Biochemist: The target is translation initiation factor IF-3 from Bacteria candidate phyla: MRIHRHRVRKPRLDIQQYRVNHRIKAEQVRVVGAEGEALGVMTPEEAIALAEQKEMDLVEVSPKAEPPVCKILDYGQFKYQKEKEAKKRKAQSAEVEIKGIRLSVRIGIGDRDVRLKQALKFLEKGDKVKVELPLRGREKAHRDVAQNVMEQFLTLIKETYPVRLEQEIKYQGGRITMIVARI

The starting minibinder is: GPKTPDERDELYYAYLGIFLAIAEKRGLNPALFAPEFKRMFDEFIAAGGSEEVNSEDFVREMEEFLAAQ

The predicted pose of the binder on its target:
Amino acid sequence: MRIHRHRVRKPRLDIQQYRVNHRIKAEQVRVVGAEGEALGVMTPEEAIALAEQKEMDLVEVSPKAEPPVCKILDYGQFKYQKEKEAKKRKAQSAEVEIKGIRLSVRIGIGDRDVRLKQALKFLEKGDKVKVELPLRGREKAHRDVAQNVMEQFLTLIKETYPVRLEQEIKYQGGRITMIVARI
Amino acid sequence: GPKTPDERDELYYAYLGIFLAIAEKRGLNPALFAPEFKRMFDEFIAAGGSEEVNSEDFVREMEEFLAAQ
């Protein structure tokens, strides 16, 4: 037996694929009318006939239910609304990146202010900021100093923007990190 | 809880199917209880409700509600 695949494509939108009308394979389905009416359990053929009387379609809205739940609705309108919602949601969750800012235990005020300006610019664009402070050699014994540098940096950010810590200040892998996001 | 609106909708209709089956067995008109079902479902999801269809706790809540009607 031979399986032919031309290529796998990602959908452009994250829209669930629905079985409609004769594509519904269950032996029995629970049918909900356009206004939410309970129409009972019947064969897909019987349910399609009911949908056709209303000039609508039968859509398998819950395939995992037992029996699967189908709804009588205008599939063109349903599909259009699902596509519209997916586009709106994707636009509202605009691709948010996490931008890295690196500090050091001995950072000077001038260099810190450069890093602060960069962090504020990323936050203004809607990105999240991951602040990392690597500890090297003997600095690993002085986490309290490094934590103070991180806390001061967060305080300076808060003077300009209302922000939250999406990730609290923590030590991991030889560095202290936090993730900052706008409220 | 469901991670996407489509997962939420599938859970909604799956539990609606169970609710309707219980109401039919009891001879009740489920249209009279549509707002209450929606409220119960929204609370179930807000409490971190199961992504699986047959949460025994939510089904029991639906049975208790319909039995009191």

Structural biologist: Every structure and effect we discuss comes from computational prediction, not measurement.

Biochemist: Does mutating the binder's aspartate 6 to threonine and glycine 17 to aspartate improve binding?

Structural biologist: No, a large regression is predicted, with no reliable pose. Originally, Asp6 forms a salt bridge with target Lys82, and Gly17's backbone hydrogen-bonds to target Arg30. Lost charge or crowding could be responsible.

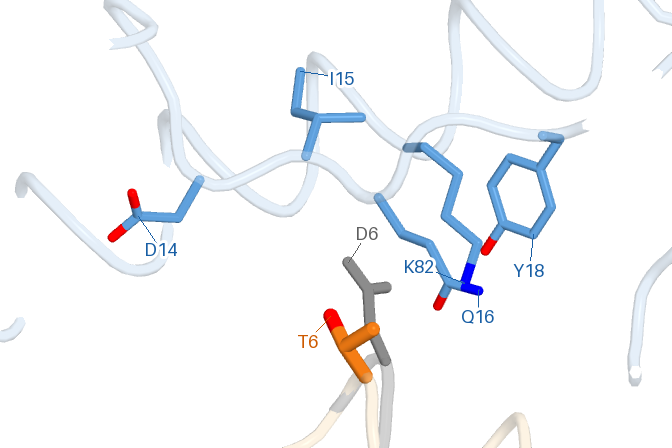
Aspartate 6 (gray) to threonine (orange), overlaid on the earlier pose, with target Gln16 and Lys82 (blue). Each close-up shows one of several predicted models, with close polar atoms joined by dashes; the text counts only contacts that most of the models share.

Biochemist: Are glutamate 10 to isoleucine and glutamate 24 to aspartate likely to hurt?

Structural biologist: Yes, likely, and the binder's placement becomes uncertain. Glu10 lies against target Ser62, Pro63 and Lys64, while Glu24 pairs with target Arg30. Isoleucine may suit that polar patch poorly, or aspartate may fall short.

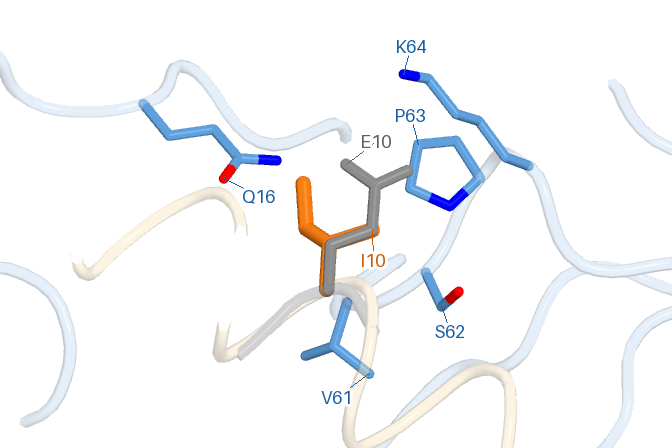
Glutamate 10 to isoleucine, overlaid on the earlier pose beside target Ser62, Pro63 and Lys64.

Biochemist: Are alanine 21 to glutamate and alanine 31 to asparagine likely to strengthen binding?

Structural biologist: Yes, a large gain is predicted, making this the working design. Ala31 has no lasting contact, whereas Asn31, on the second helix, rests against target Glu37 and hydrogen-bonds to target Ala38's backbone. Position 21 only grazes the target either way. The binder shifts, and its Glu10 loses its hydrogen bond to target Ser62.

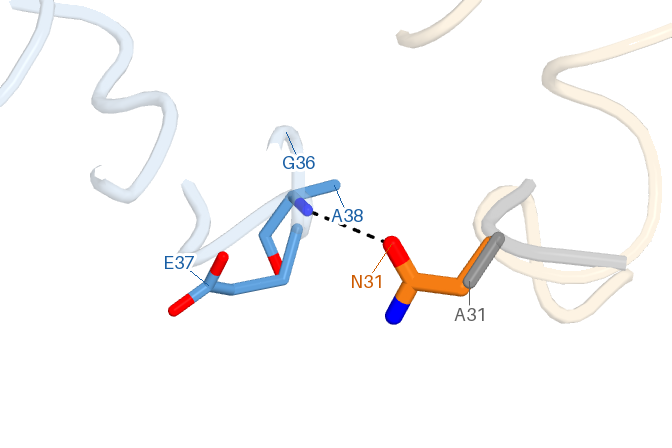
Alanine 31 to asparagine, with the old binder overlaid on the new pose, beside target Glu37 and Ala38.

Biochemist: Do aspartate 9 to glutamate and glutamate 52 to aspartate bring an improvement?

Structural biologist: No, predicted binding is neither better nor worse, so neither is kept. Either acid at position 9 pairs with target Lys82, and loop position 52 has no steady partner. The pose shifts and adds hydrogen bonds elsewhere, without evident benefit.

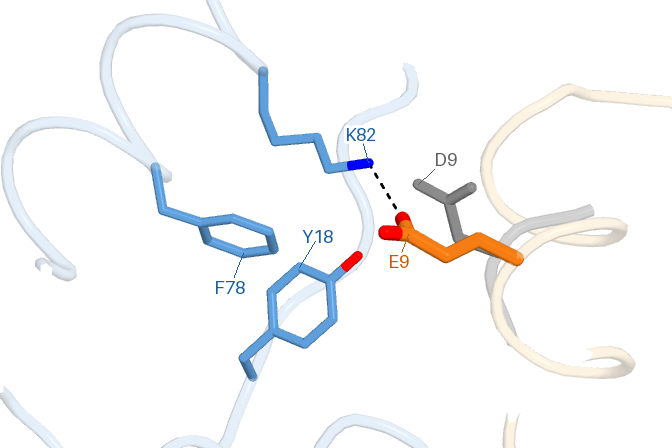
Aspartate 9 to glutamate, with target Tyr18, Phe78 and Lys82.

Biochemist: Would leucine 20 to lysine harm the interaction?

Structural biologist: Yes, it likely hurts badly, and no convincing pose emerges. Leu20 sits against target Arg30 and Ala38, so lysine would probably bring two positive charges together.

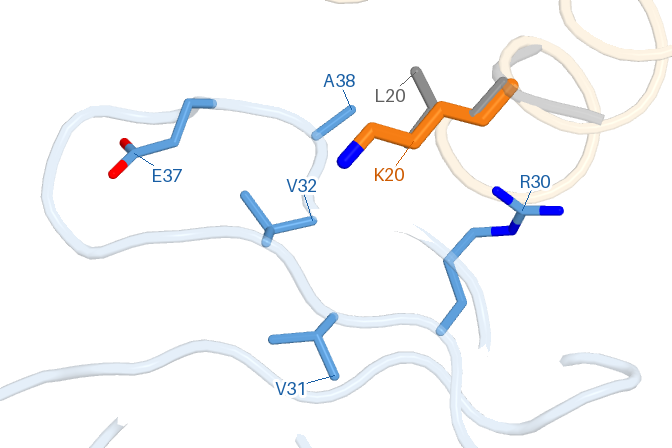
Leucine 20 to lysine, overlaid on the earlier pose near target Arg30 and Ala38.

Biochemist: Is alanine 14 to tyrosine likely to strengthen binding?

Structural biologist: Yes, likely, and it joins the working design. Alanine only brushes target Ser62 and Ala65. With a shift in pose, tyrosine lies against target Lys64 and Ala65, its ring presumably covering more of that loop.

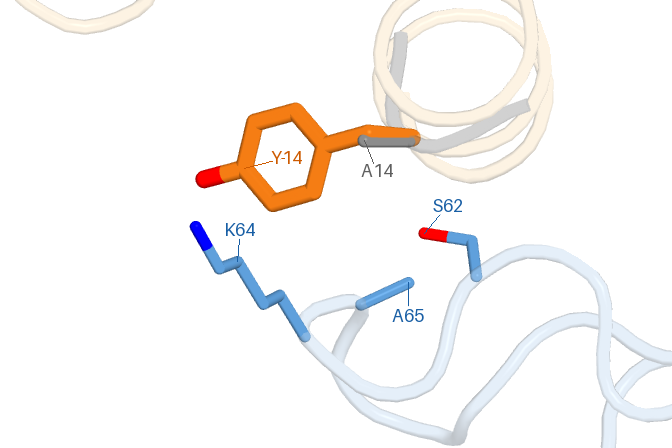
Alanine 14 to tyrosine, with target Ser62, Lys64 and Ala65.

Biochemist: Is tyrosine 13 to glutamine, with tyrosine 14 to threonine, an improvement?

Structural biologist: No, a large predicted regression. Tyr13 spans target Val61, Val69 and Lys71, but glutamine retains only Val61. Thr14 trades the loop packing for a hydrogen bond to target Ser62. Losing either ring could matter.

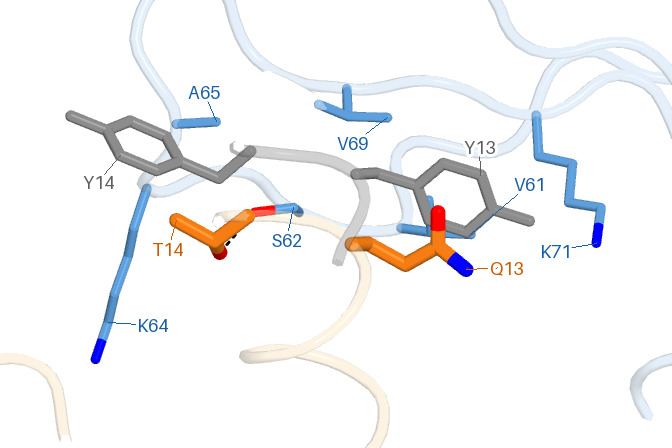
Tyrosine 13 to glutamine and tyrosine 14 to threonine, with target Val61, Ser62, Lys64 and Val69.

Biochemist: Is returning glutamate 21 to alanine likely to hurt?

Structural biologist: No, the interaction probably stays the same, and Glu21 remains. Both residues merely skim target Arg30. This suggests that Asn31 supplies the gain in the third round.

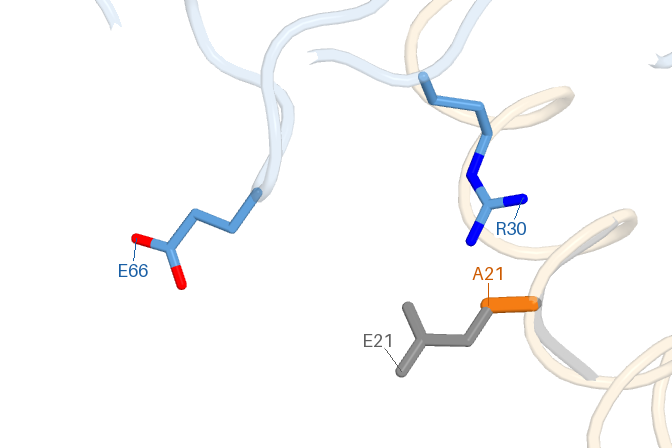
Glutamate 21 to alanine, with target Arg30 and Glu66.

Biochemist: Would tyrosine 14 to glutamate and tyrosine 15 to phenylalanine strengthen binding?

Structural biologist: No, they probably weaken it. Glu14 makes a backbone hydrogen bond to target Ser62 but gives up the ring's contacts with Lys64 and Ala65. That seems the likelier cause, since position 15 has no steady contact, though the mutations aren't separated.

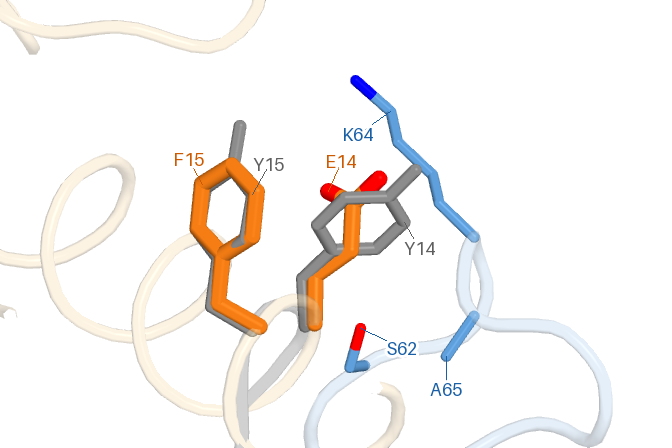
Tyrosine 14 to glutamate and tyrosine 15 to phenylalanine, with target Ser62, Lys64 and Ala65.

Biochemist: Does glutamate 24 to phenylalanine improve binding?

Structural biologist: No, a regression is expected. The salt bridge to target Arg30 disappears, and the ring finds no partner. The binder's Glu21 pairs with that arginine instead, apparently without making up the loss.

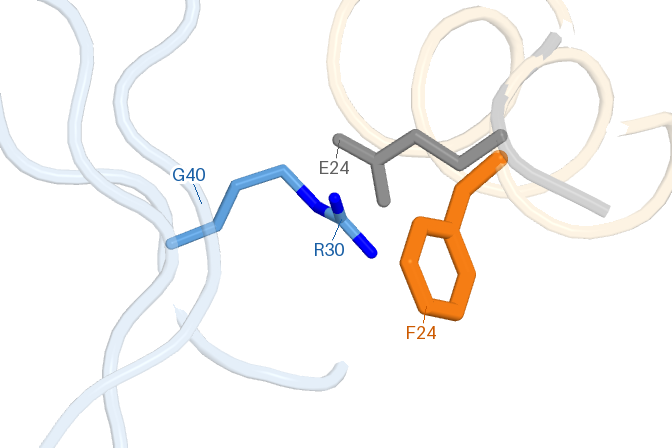
Glutamate 24 to phenylalanine, with target Arg30 and Gly40.

Biochemist: Is tyrosine 13 to lysine likely to damage the interaction?

Structural biologist: Yes, probably severely, and the binder can't be placed with confidence. A flexible, charged chain seems a poor substitute for a ring over target Val61 and Val69, especially beside the positive Lys71.

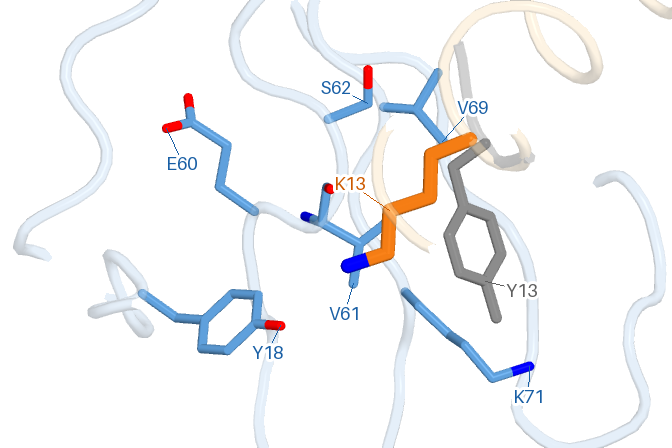
Tyrosine 13 to lysine, overlaid on the earlier pose near target Val61, Val69 and Lys71.

Biochemist: Are aspartate 9 to glutamate and leucine 20 to glutamine likely to tighten binding?

Structural biologist: Yes, likely, and both enter the working design. Gln20 keeps leucine's contacts with target Arg30 and Ala38 and adds a hydrogen bond to the arginine. The binder's Asn31 also settles against Ala38, while Glu9 preserves the bridge to target Lys82. Glutamine is the more plausible contributor, but it isn't tried alone.

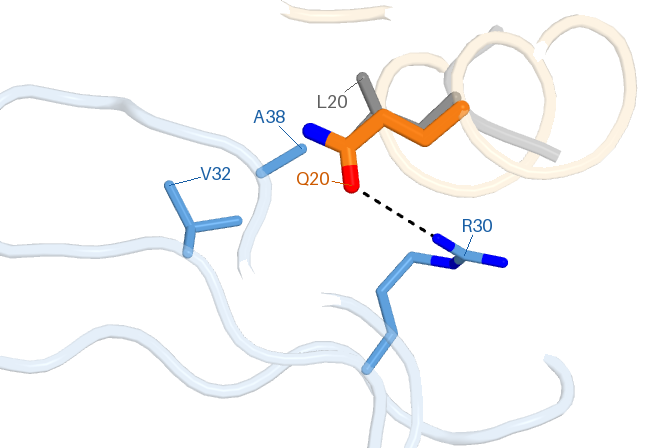
Leucine 20 to glutamine, with target Arg30, Val32 and Ala38.

Biochemist: Do glycine 17 to tyrosine and proline 30 to valine make a better binder?

Structural biologist: No, the prediction is far worse, with no dependable pose. Gly17 lightly touches target Arg30 and Val69, perhaps leaving no room for a ring. Replacing Pro30 could also disturb its contact with target Ala38.

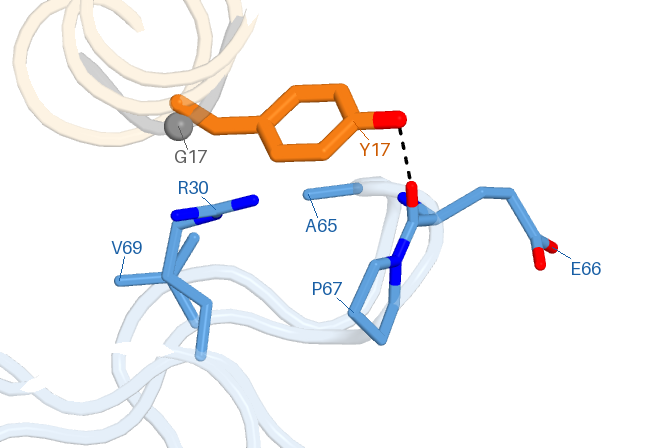
Glycine 17 to tyrosine, with target Arg30, Ala65 and Val69.

Biochemist: Would glycine 17 to serine hurt?

Structural biologist: Yes, it likely does. Serine keeps those faint contacts and also grazes target Ala65. The contacts don't explain the loss, though even a small side chain may hinder the helix's approach.

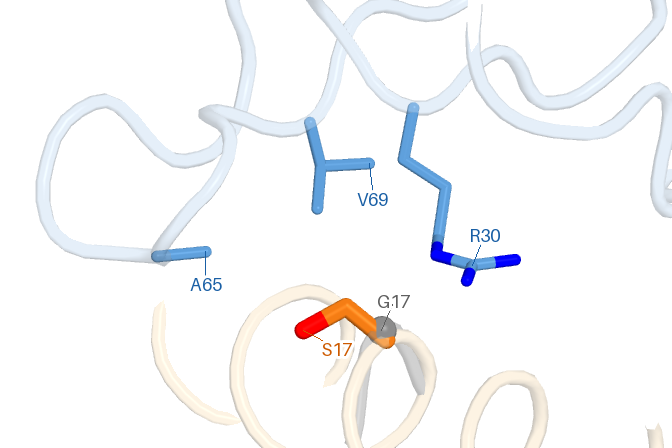
Glycine 17 to serine, with target Arg30, Ala65 and Val69.

Biochemist: Should tyrosine 13 to phenylalanine and glutamate 51 to serine strengthen binding?

Structural biologist: No, they're probably neutral, and neither is kept. Phenylalanine covers the same target residues, suggesting that the hydroxyl is dispensable. Loop position 51 loses its salt bridge to target Lys64 at no apparent net cost.

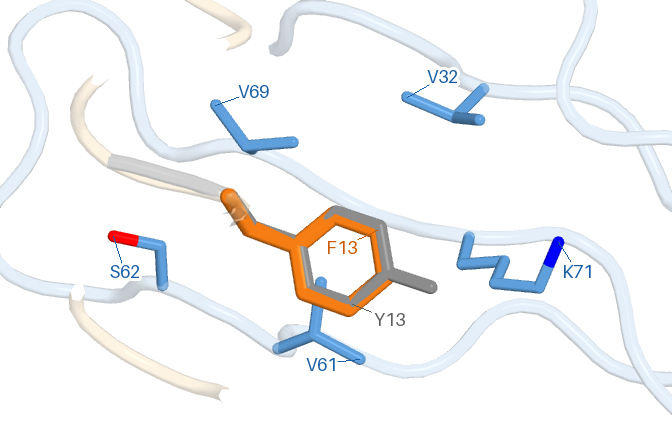
Tyrosine 13 to phenylalanine, with target Val61, Val69 and Lys71.

Biochemist: Is tyrosine 13 to lysine, with glutamate 24 to alanine, an improvement?

Structural biologist: No, a large regression is predicted, without a trustworthy pose. This removes both the ring over the target's valines and the acid facing its Arg30. Lys13 alone already brings a large predicted loss, so alanine's share is unclear.

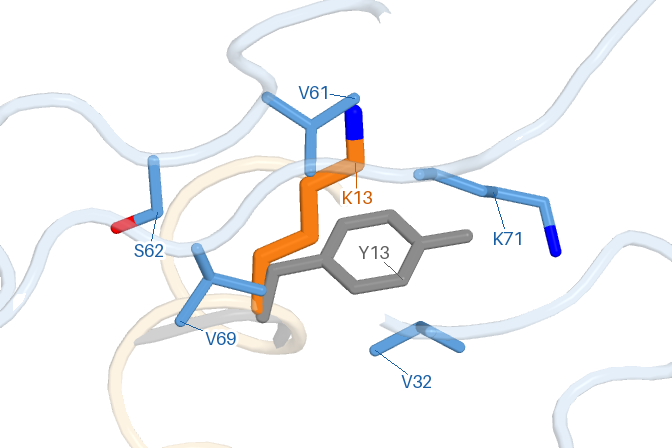
Tyrosine 13 to lysine, overlaid on the earlier pose beside target Val32, Val61, Val69 and Lys71.

Biochemist: Are aspartate 6 to asparagine and tyrosine 13 to valine likely to hurt?

Structural biologist: Yes, probably a great deal. Asn6 touches target Lys82 without a salt bridge, and Val13 reaches the target's valines but not Lys71. The binder's Glu9 switches from Lys82 to Lys71, while its Tyr14 and Pro30 lose contact with target Lys64 and Ala38, respectively. Either mutation could be responsible.

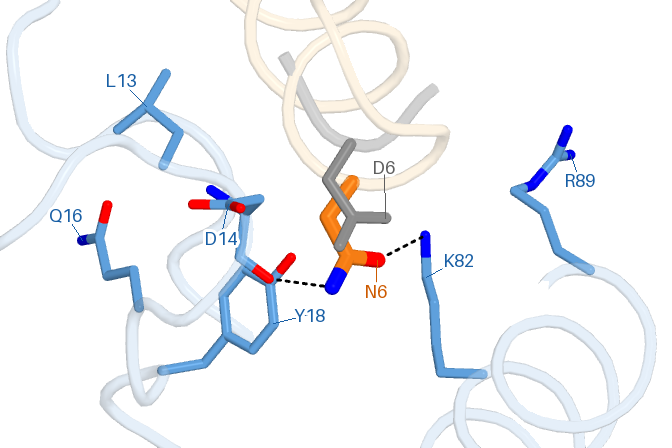
Aspartate 6 to asparagine, with target Gln16, Tyr18 and Lys82.

Biochemist: Which design ranks best overall?

Structural biologist: The one from round twelve, predicted to bind far better than the start. It carries Glu9, Tyr14, Gln20, Glu21 and Asn31: GPKTPDEREELYYYYLGIFQEIAEKRGLNPNLFAPEFKRMFDEFIAAGGSEEVNSEDFVREMEEFLAAQ

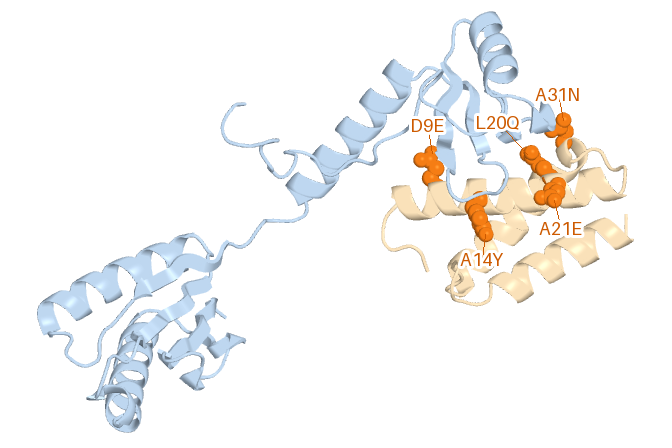
The final complex, with the target pale blue, the binder pale orange and side chains that differ from the start as orange spheres.

Biochemist: What does this target want from a binder?

Structural biologist: The predictions favor a first helix with tyrosine or phenylalanine at 13, over the target's strand residues Val61, Val69 and Lys71, and tyrosine at 14, against its Lys64 and Ala65 loop. Around target Arg30, they favor glycine at 17, a neutral hydrogen-bonding glutamine at 20 and glutamate at 24. Acids at 6 and 9 pair with target Lys82, and the second helix's Asn31 reaches the backbone of target Ala38. The predictions argue against lysine at 13 or 20, giving position 17 a side chain, and sacrificing either ring or the glutamate at 24.